# Fitting a minibinder to the endoribonuclease YbeY

The target is YbeY from Microbacteriaceae, possibly a single domain of it: MIDINNESGVELDEQVVLRLVQHNLAALHVSPDAELAIVFVDEPAMEQLHVQWMDLPGPTDVMSFPMDELRPGSADLPTPPGLLGDIVVCPQVAITQAETAGHGLMDEVCLLTTHGLLHLLGYDHALPEEERAMFGLQRELLASFATAERRRRRA

The starting binder, 90 residues long: MSEEIKEWMILIQLMILLKRAKRRNPGNPELEEILELVKHLKRAKDDEELDKIAEEIYKKIKEANIDPEVKEMLIYLLTEYIRLRKERRQ

Predicted starting complex, target first:
């Protein structure tokens, strides 16, 4: 079950977020019965979490709080159902990053949500090899989602 | 901030503290049991089930072989979560 809560005060297309996460979980061979929450929060709430979890000041763009520490599966051995955890995104920060990157807010939200999901599934970028693998996969997931969305709209 | 997001924030703080405690106390089965019970607490359907699960968590925290200051903070966060959860249902 994918639970989406927007407490940020910024208007977002939550159906795009839902479809994105469903697409990514399927691509990563995670059970459709896996549970996760995506929470959109304002800057004060994100700063509170960022200080408490990372001991760093200011809001950040996305944080992930894994629960069962599940990992991606394969077509022959899908990841079983479980509690993935929570992804927290600050759309106010995402607005600024989207402007700098030259793309729309929802593009940035999809990027940050995908990034957070990969962290819930155990990807990290502490080492250069890990960084290349994680960001490579991130790009592939976003590209395949964009293709799937274009096909959905033509249908 | 809505009461739902305040409740969620307290639960996240509780989970963060539990995971930090697990890292500082590797192989402590009591902390793993507490973590699992907190997951069930989130899914409680009514106040009776909520109280029953919470009572078990309180007992396990008090019995756990961990830092007393961590116990105190866990108890505080759990108590606040239960209060907010019950206020939301009214």
């Amino acid at each position: 079950m994918i639970d989406i809560n927007n407490e940020s005060g910024v208007e977002l297309d939550e159906q795009v977020v839902l479809r994105l996460v469903q697409h990514n979980l399927a691509a990563l061979h995670v059970s459709p019965d896996a549970e996760l929450a995506i929470v959109f929060v304002d800057e004060p709430a994100m700063e509170q979490l960022h200080v408490q979890w990372m001991d760093l000041p200011g809001p950040t763009d996305v944080m992930s709080f894994p629960m069962d520490e599940l990992r991606p599966g394969s077509a022959d051995l899908p990841t079983p159902p479980g509690l993935l955890g929570d992804i927290v995104v600050c759309p106010q920060v995402a607005i600024t990053q989207a402007e700098t990157a030259g793309h729309g807010l929802m593009d940035e939200v999809c990027l940050l949500t995908t990034h957070g999901l990969l962290h819930l599934l155990g990807y990290d970028h502490a080492l250069p090899e890990e960084e290349r693998a994680m960001f490579g996969l991130q790009r592939e997931l976003l590209a395949s989602f964009a293709t799937a969305e274009r096909r959905r709209r033509r249908a | 901030m809505s009461e739902e997001i305040k409740e969620w924030m307290i639960l996240i703080q509780l989970m963060i503290l539990l995971k930090r405690a697990k890292r500082r106390n590797p192989g402590n089965p009591e902390l793993e049991e507490i973590l699992e019970l907190v997951k069930h607490l989130k899914r409680a359907k009514d106040d009776e089930e909520l109280d029953k699960i919470a009572e078990e968590i309180y007992k396990k925290i008090k019995e756990a072989n961990i830092d007393p200051e961590v116990k105190e903070m866990l108890i505080y966060l759990l108590t606040e979560y239960i209060r907010l959860r019950k206020e939301r249902r009214q």

The site on the target has a hydrophobic middle, built from strand residues Val39, Val41, Phe65 and Val88 and helical Leu49 and Trp53, with Met67 and Leu83 on loops. Acidic residues lie around it, including Asp3, Glu7, Glu35, Asp42, Asp55, Asp68 and Asp86.

All structures and binding outcomes here are computed, not measured. Mutations are always in the binder, and each mutant is compared with the parent, the best design so far. The first parent has no reliably predicted position on the target.

## 1. Position 12

With methionine in place of Ile12, in helix 1, the modelled binder seems no different. Neither version docks convincingly, so we learn little about this position. The parent stays.

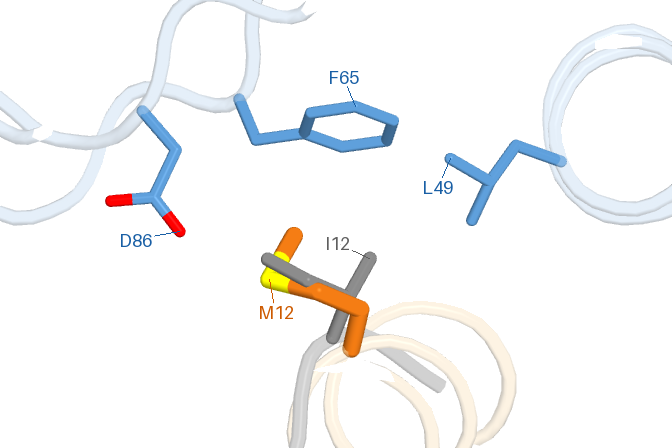
Methionine in place of Ile12 near target Leu49, Phe65 and Asp86, with the old side chain gray, the new one orange and target residues blue. These views use one predicted model apiece and draw its polar contacts as dashes; the description keeps to bonds found in a majority of the models.

## 2. Position 57

Threonine in place of Ile57, in helix 3, performs on par with the parent in the prediction. There is still no defined interface to interpret, and the mutation is dropped.

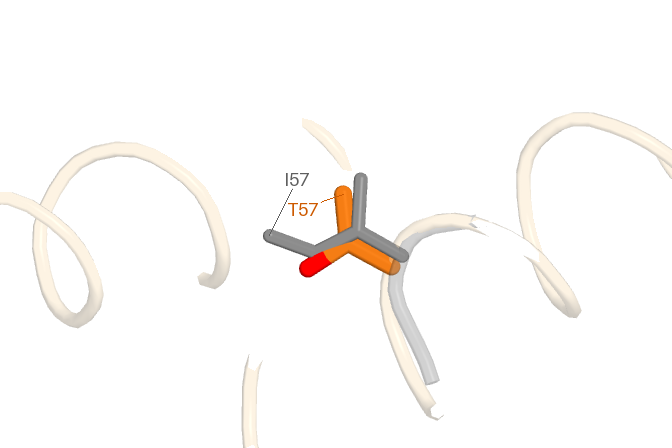
Threonine in place of Ile57, with no target residue close enough to draw.

## 3. Positions 8, 13, 20 and 39

Tyrosine in place of Trp8, leucine in place of Gln13, isoleucine in place of Arg20 and leucine in place of Lys39 together are predicted to weaken binding relative to the parent. With neither design reliably placed, contacts cannot explain the loss from these changes in helices 1 and 2. None is kept.

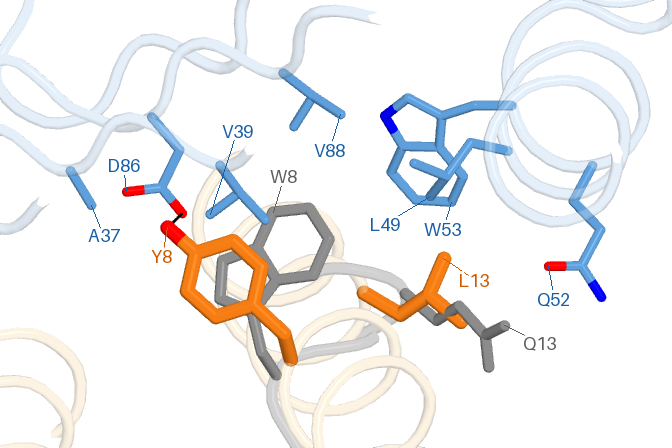
Tyrosine in place of Trp8 and leucine in place of Gln13, near target Val39, Leu49, Gln52 and Asp86.

## 4. Position 42

With arginine in place of Lys42, in helix 2, the target is expected to be held more tightly. A defined complex now emerges, in which Arg42 forms a salt bridge with target Asp86. The charge is unchanged, so arginine's longer reach and broader hydrogen-bonding group may be what helps. This becomes the parent.

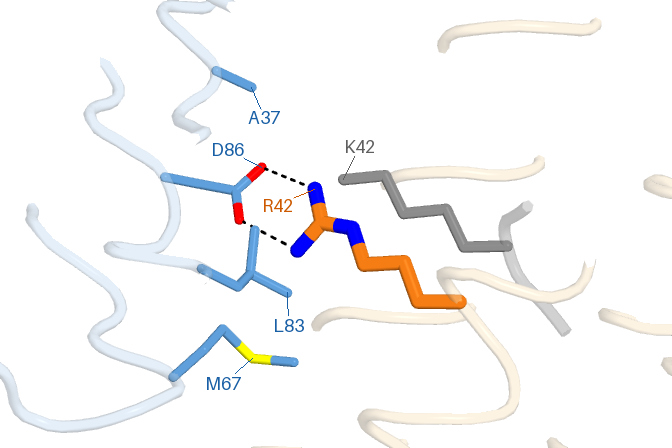
Arginine in place of Lys42, near target Met67, Leu83 and Asp86.

## 5. Positions 19 and 43

According to the prediction, tyrosine in place of Lys19 with asparagine in place of Arg43 leaves binding about the same. In helix 1, Tyr19 retains lysine's hydrogen bond to the backbone of target Pro66 and adds packing against target Trp53. In helix 2, Asn43 trades a glancing contact with target Leu83 for a hydrogen bond to target Glu35. Losing positive charge at an acidic site may cancel these gains. The parent stays.

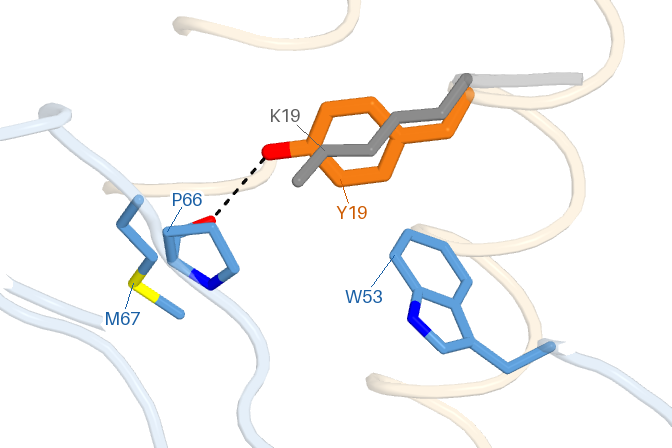
Tyrosine in place of Lys19, near target Trp53, Pro66 and Met67.

## 6. Position 13

The mutant with tyrosine in place of Gln13, modelled on the target, appears to bind much as before. Both helix 1 side chains rest against target Gln52, and tyrosine adds a hydrogen bond to target Gln48. Such a bond may merely replace one to water. The mutation is not kept.

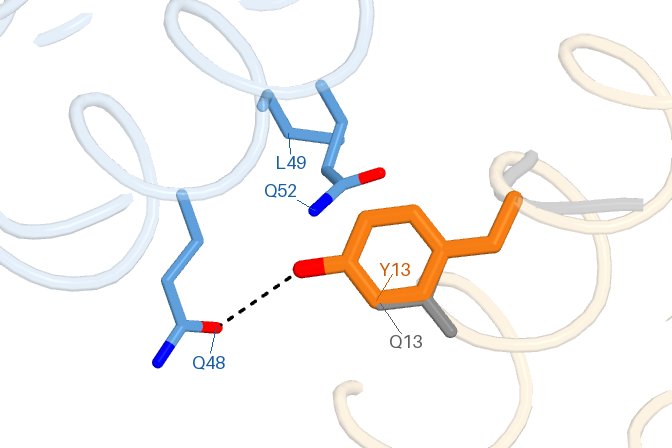
Tyrosine in place of Gln13, near target Gln48, Leu49 and Gln52.

## 7. Position 8

Threonine in place of Trp8 fares worse than the parent in the prediction. From helix 1, the tryptophan covers target Val39, Leu49 and Val88 and hydrogen-bonds to target Asp86. With threonine, reliable docking is lost, presumably because so small a side chain cannot span that hydrophobic patch. Trp8 stays.

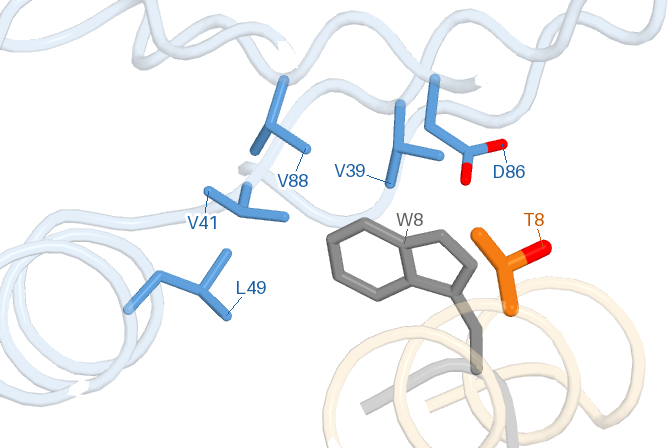
Threonine in place of Trp8, near target Val39, Leu49, Asp86 and Val88.

## 8. Position 20

With lysine in place of Arg20, in helix 1, the mutant is predicted to bind better than the parent. Lysine preserves the hydrogen bond to the backbone of target Gln52, and also lies against target Trp53 and forms a salt bridge with target Asp55. The slimmer side chain seems to fit both ring and carboxylate, so arginine is not always the better cation. Lys20 is carried forward.

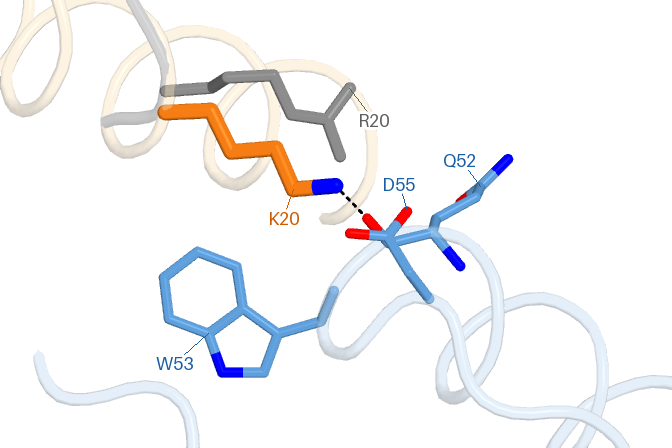
Lysine in place of Arg20, near target Gln52, Trp53 and Asp55.

## 9. Positions 5 and 57

Tyrosine in place of Ile5 with threonine in place of Ile57 should, by the model, tighten the hold on the target. Ile5, in helix 1, meets only target Glu7, whereas the ring also reaches target Val39 and Val41. Binder Trp8 exchanges target Leu49 for Val41, and binder Met9 leaves target Gln48. Position 57 makes no lasting contact either way, so tyrosine is the likelier contributor, though it is not tested alone. Both are kept.

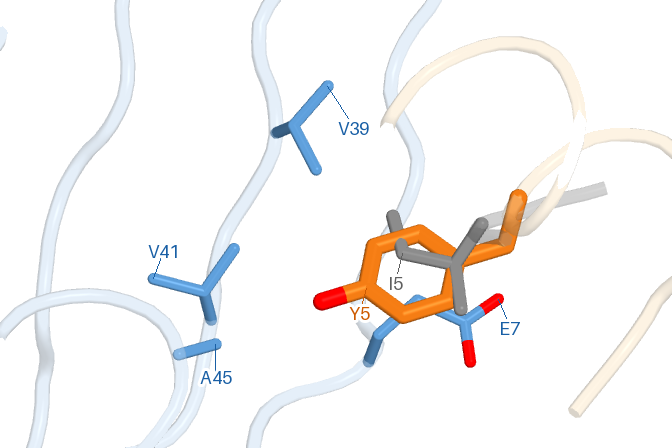
Tyrosine in place of Ile5, near target Glu7, Val39 and Val41.

## 10. Positions 1, 5, 15 and 39

Glutamate in place of Met1, asparagine in place of Tyr5, phenylalanine in place of Met15 and glutamate in place of Lys39 are predicted to make the binder far worse at holding the target. The complex becomes undefined. In the parent, Met1 has no stable partner, Tyr5 covers the target's strand valines, and Met15 and Lys39 lean on target Met67, with Lys39 also pairing with target Asp68. Lost packing and added negative charge could both hurt, but the blame cannot be divided. All are discarded.

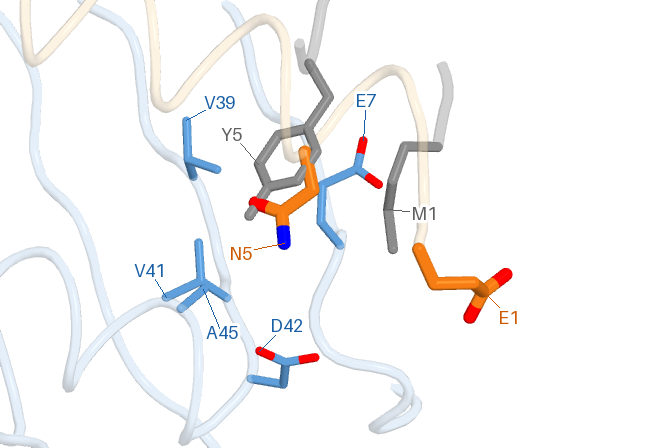
Asparagine in place of Tyr5 and glutamate in place of Met1, near target Glu7, Val39, Val41 and Asp42.

## 11. Positions 16 and 20

With leucine in place of Ile16 and histidine in place of Lys20, both in helix 1, the modelled mutant seems a much weaker binder. It no longer settles on the target. Ile16 nestles against target Gln52, Trp53 and Phe65, where leucine's different branching may fit poorly. Histidine, shorter and mostly neutral, is unlikely to reproduce the salt bridge from Lys20 to target Asp55. Either could be responsible, and the parent stays.

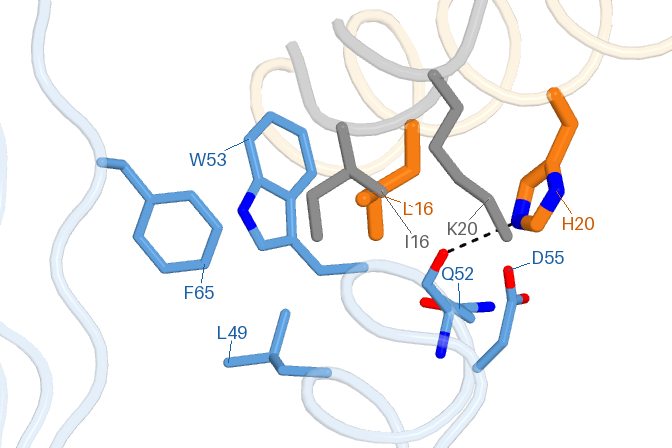
Leucine in place of Ile16 and histidine in place of Lys20, near target Gln52, Trp53, Asp55 and Phe65.

## 12. Position 39

Glutamate in place of Lys39, now alone, performs worse than the parent in the model. This helix 2 position still touches target Met67, but loses its hydrogen bond to that residue's backbone, and the salt bridge with target Asp68 becomes a meeting of like charges. Repulsion plausibly contributes, though the milder loss suggests that other mutations also hurt mutant 10. Lys39 stays.

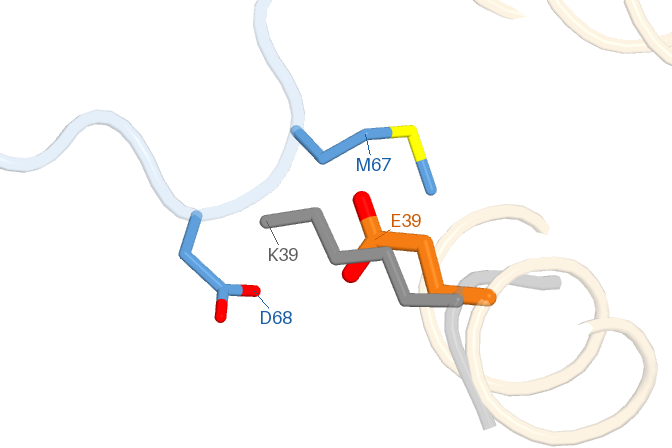
Glutamate in place of Lys39, near target Met67 and Asp68.

## 13. Positions 75 and 85

Valine in place of Ile75 with lysine in place of Arg85 is predicted to bind about as well as the parent. Both are conservative changes in helix 4, with no persistent target contact before or after. Neither is kept.

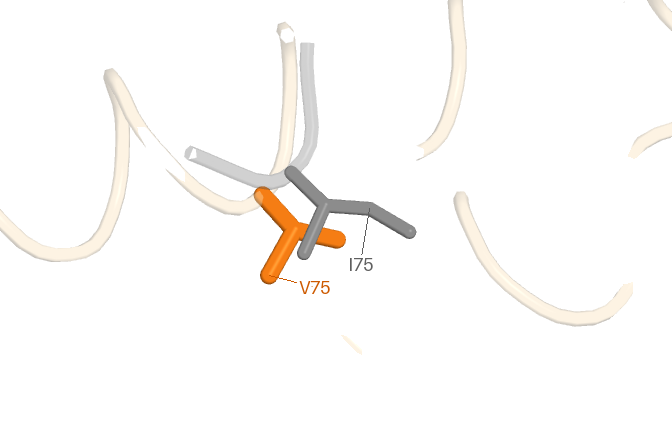
Valine in place of Ile75, with no target residue close enough to draw.

## 14. Position 13

With tyrosine in place of Gln13, tried on the current parent, the target is expected to be held more weakly. Gln13 now only grazes target Gln48 and Gln52. Tyrosine presses against Gln52 but lacks the hydrogen bond seen in mutant 6. The contacts do not clearly explain the loss, but a mutation's effect can evidently depend on its background. Gln13 stays.

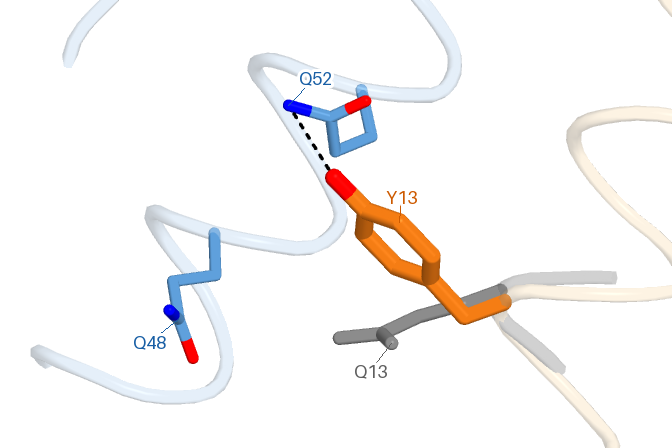
Tyrosine in place of Gln13, near target Gln48 and Gln52.

## 15. Positions 1 and 4

According to the prediction, lysine in place of Met1 with arginine in place of Glu4 improves the binder's grip. Neither original residue holds a steady contact. Lys1, on the terminal loop, hydrogen-bonds to the backbone of target Glu7 and pairs with target Asp42. Arg4, in helix 1, pairs with target Asp3, hydrogen-bonds to the backbone of target Ile4 and lies against target Asn5. Matching this acidic edge apparently outweighs binder Tyr5 leaving target Val41. Both are carried forward.

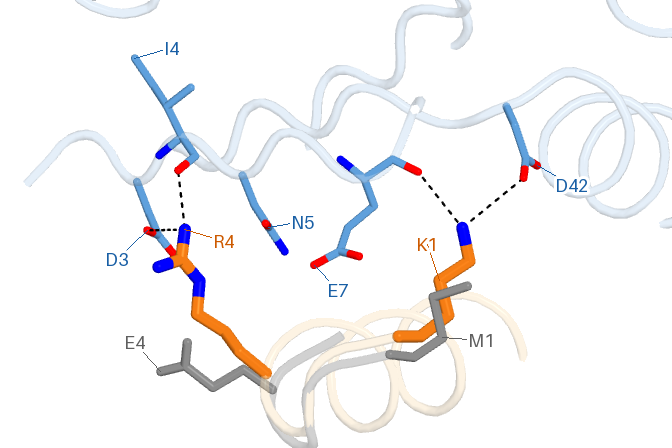
Arginine in place of Glu4 and lysine in place of Met1, near target Asp3, Asn5, Glu7 and Asp42.

## 16. Positions 6, 15, 68 and 73

The mutant with glutamine in place of Lys6, arginine in place of Met15, and glutamate in place of both Pro68 and Met73 appears, as modelled, to be a stronger binder. Arg15, in helix 1, retains methionine's packing against target Met67, adding a hydrogen bond to the backbone of target Phe65 and a salt bridge with target Asp86. The other positions make no lasting contact, so Arg15 is a plausible but unproven cause.

In helix 2, binder Arg43 gains packing against target Leu83 but loses its salt bridge with target Asp68, which binder Glu36 now approaches unfavorably. All four mutations are kept.

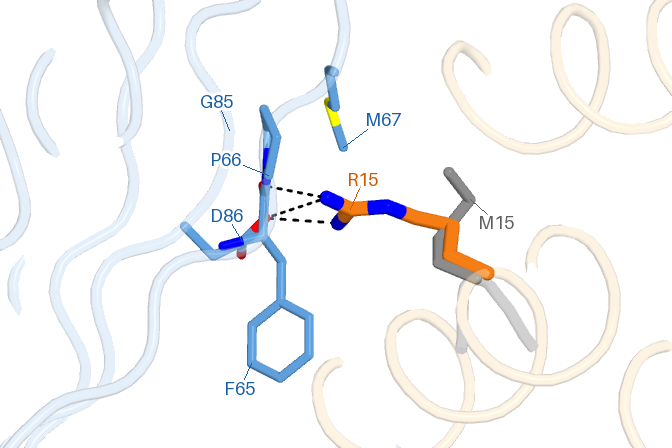
Arginine in place of Met15, near target Phe65, Met67 and Asp86.

## 17. Position 5

Arginine in place of Tyr5 fares far worse than the parent in the prediction. It still lies against target Glu7 and gains a salt bridge with target Asp42, but gives up target Val39. Further along helix 1, binder Arg23 leaves target Trp53. Although binder Glu36 also moves away from target Asp68, the electrostatic gains seemingly cannot replace the ring's packing. Tyr5 stays.

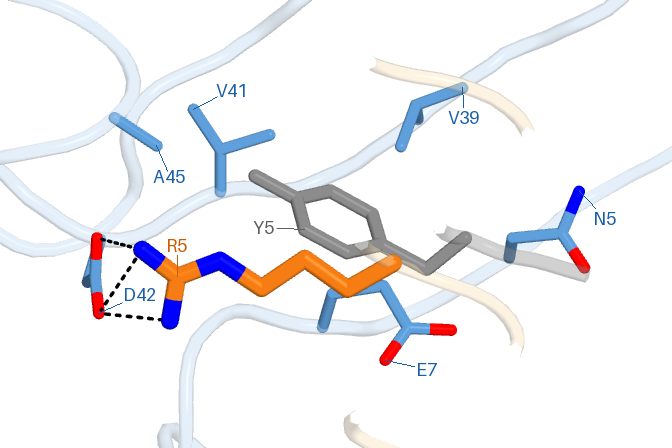
Arginine in place of Tyr5, near target Glu7, Val39, Val41 and Asp42.

## The final design

Mutant 16 is the best overall, predicted to bind far better than the start and with a confidently modelled interface: KSERYQEWMILIQLRILLKKAKRRNPGNPELEEILELVKHLRRAKDDEELDKIAEETYKKIKEANIDEEVKEELIYLLTEYIRLRKERRQ

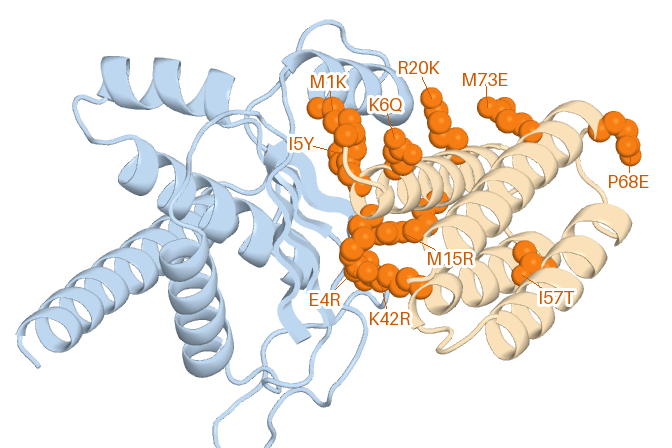
The final complex, with the target pale blue, the binder pale orange and side chains that differ from the start as orange spheres.

## What this target wants

The predictions favor a helix with a hydrophobic face, and helix 1 carries most of the interface. Binder position 8 suits a large aromatic, with tryptophan covering target Val39, Val41 and Val88, and position 5 suits tyrosine against target Glu7 and Val39. Binder Met9, Ile12 and Ile16 continue this surface over target Leu49, Phe65 and Trp53.

Around it, the predictions favor long, positive side chains. Binder Lys1 pairs with target Asp42, Arg4 with Asp3, Arg15 with Asp86 and Lys20 with Asp55, while binder Lys19 and Arg23 rest on target Trp53. From helix 2, binder Lys39 meets target Asp68 and Arg43 meets target Glu35. Binder Arg42 helps early, but is not among the final contacts.

The predictions disfavor shrinking Trp8, trading Tyr5 for a charge, making position 39 acidic, and combining leucine at 16 with histidine at 20. Tyrosine at 13 offers no predicted gain. Positive charge seems most useful where it adds to the hydrophobic packing without displacing it.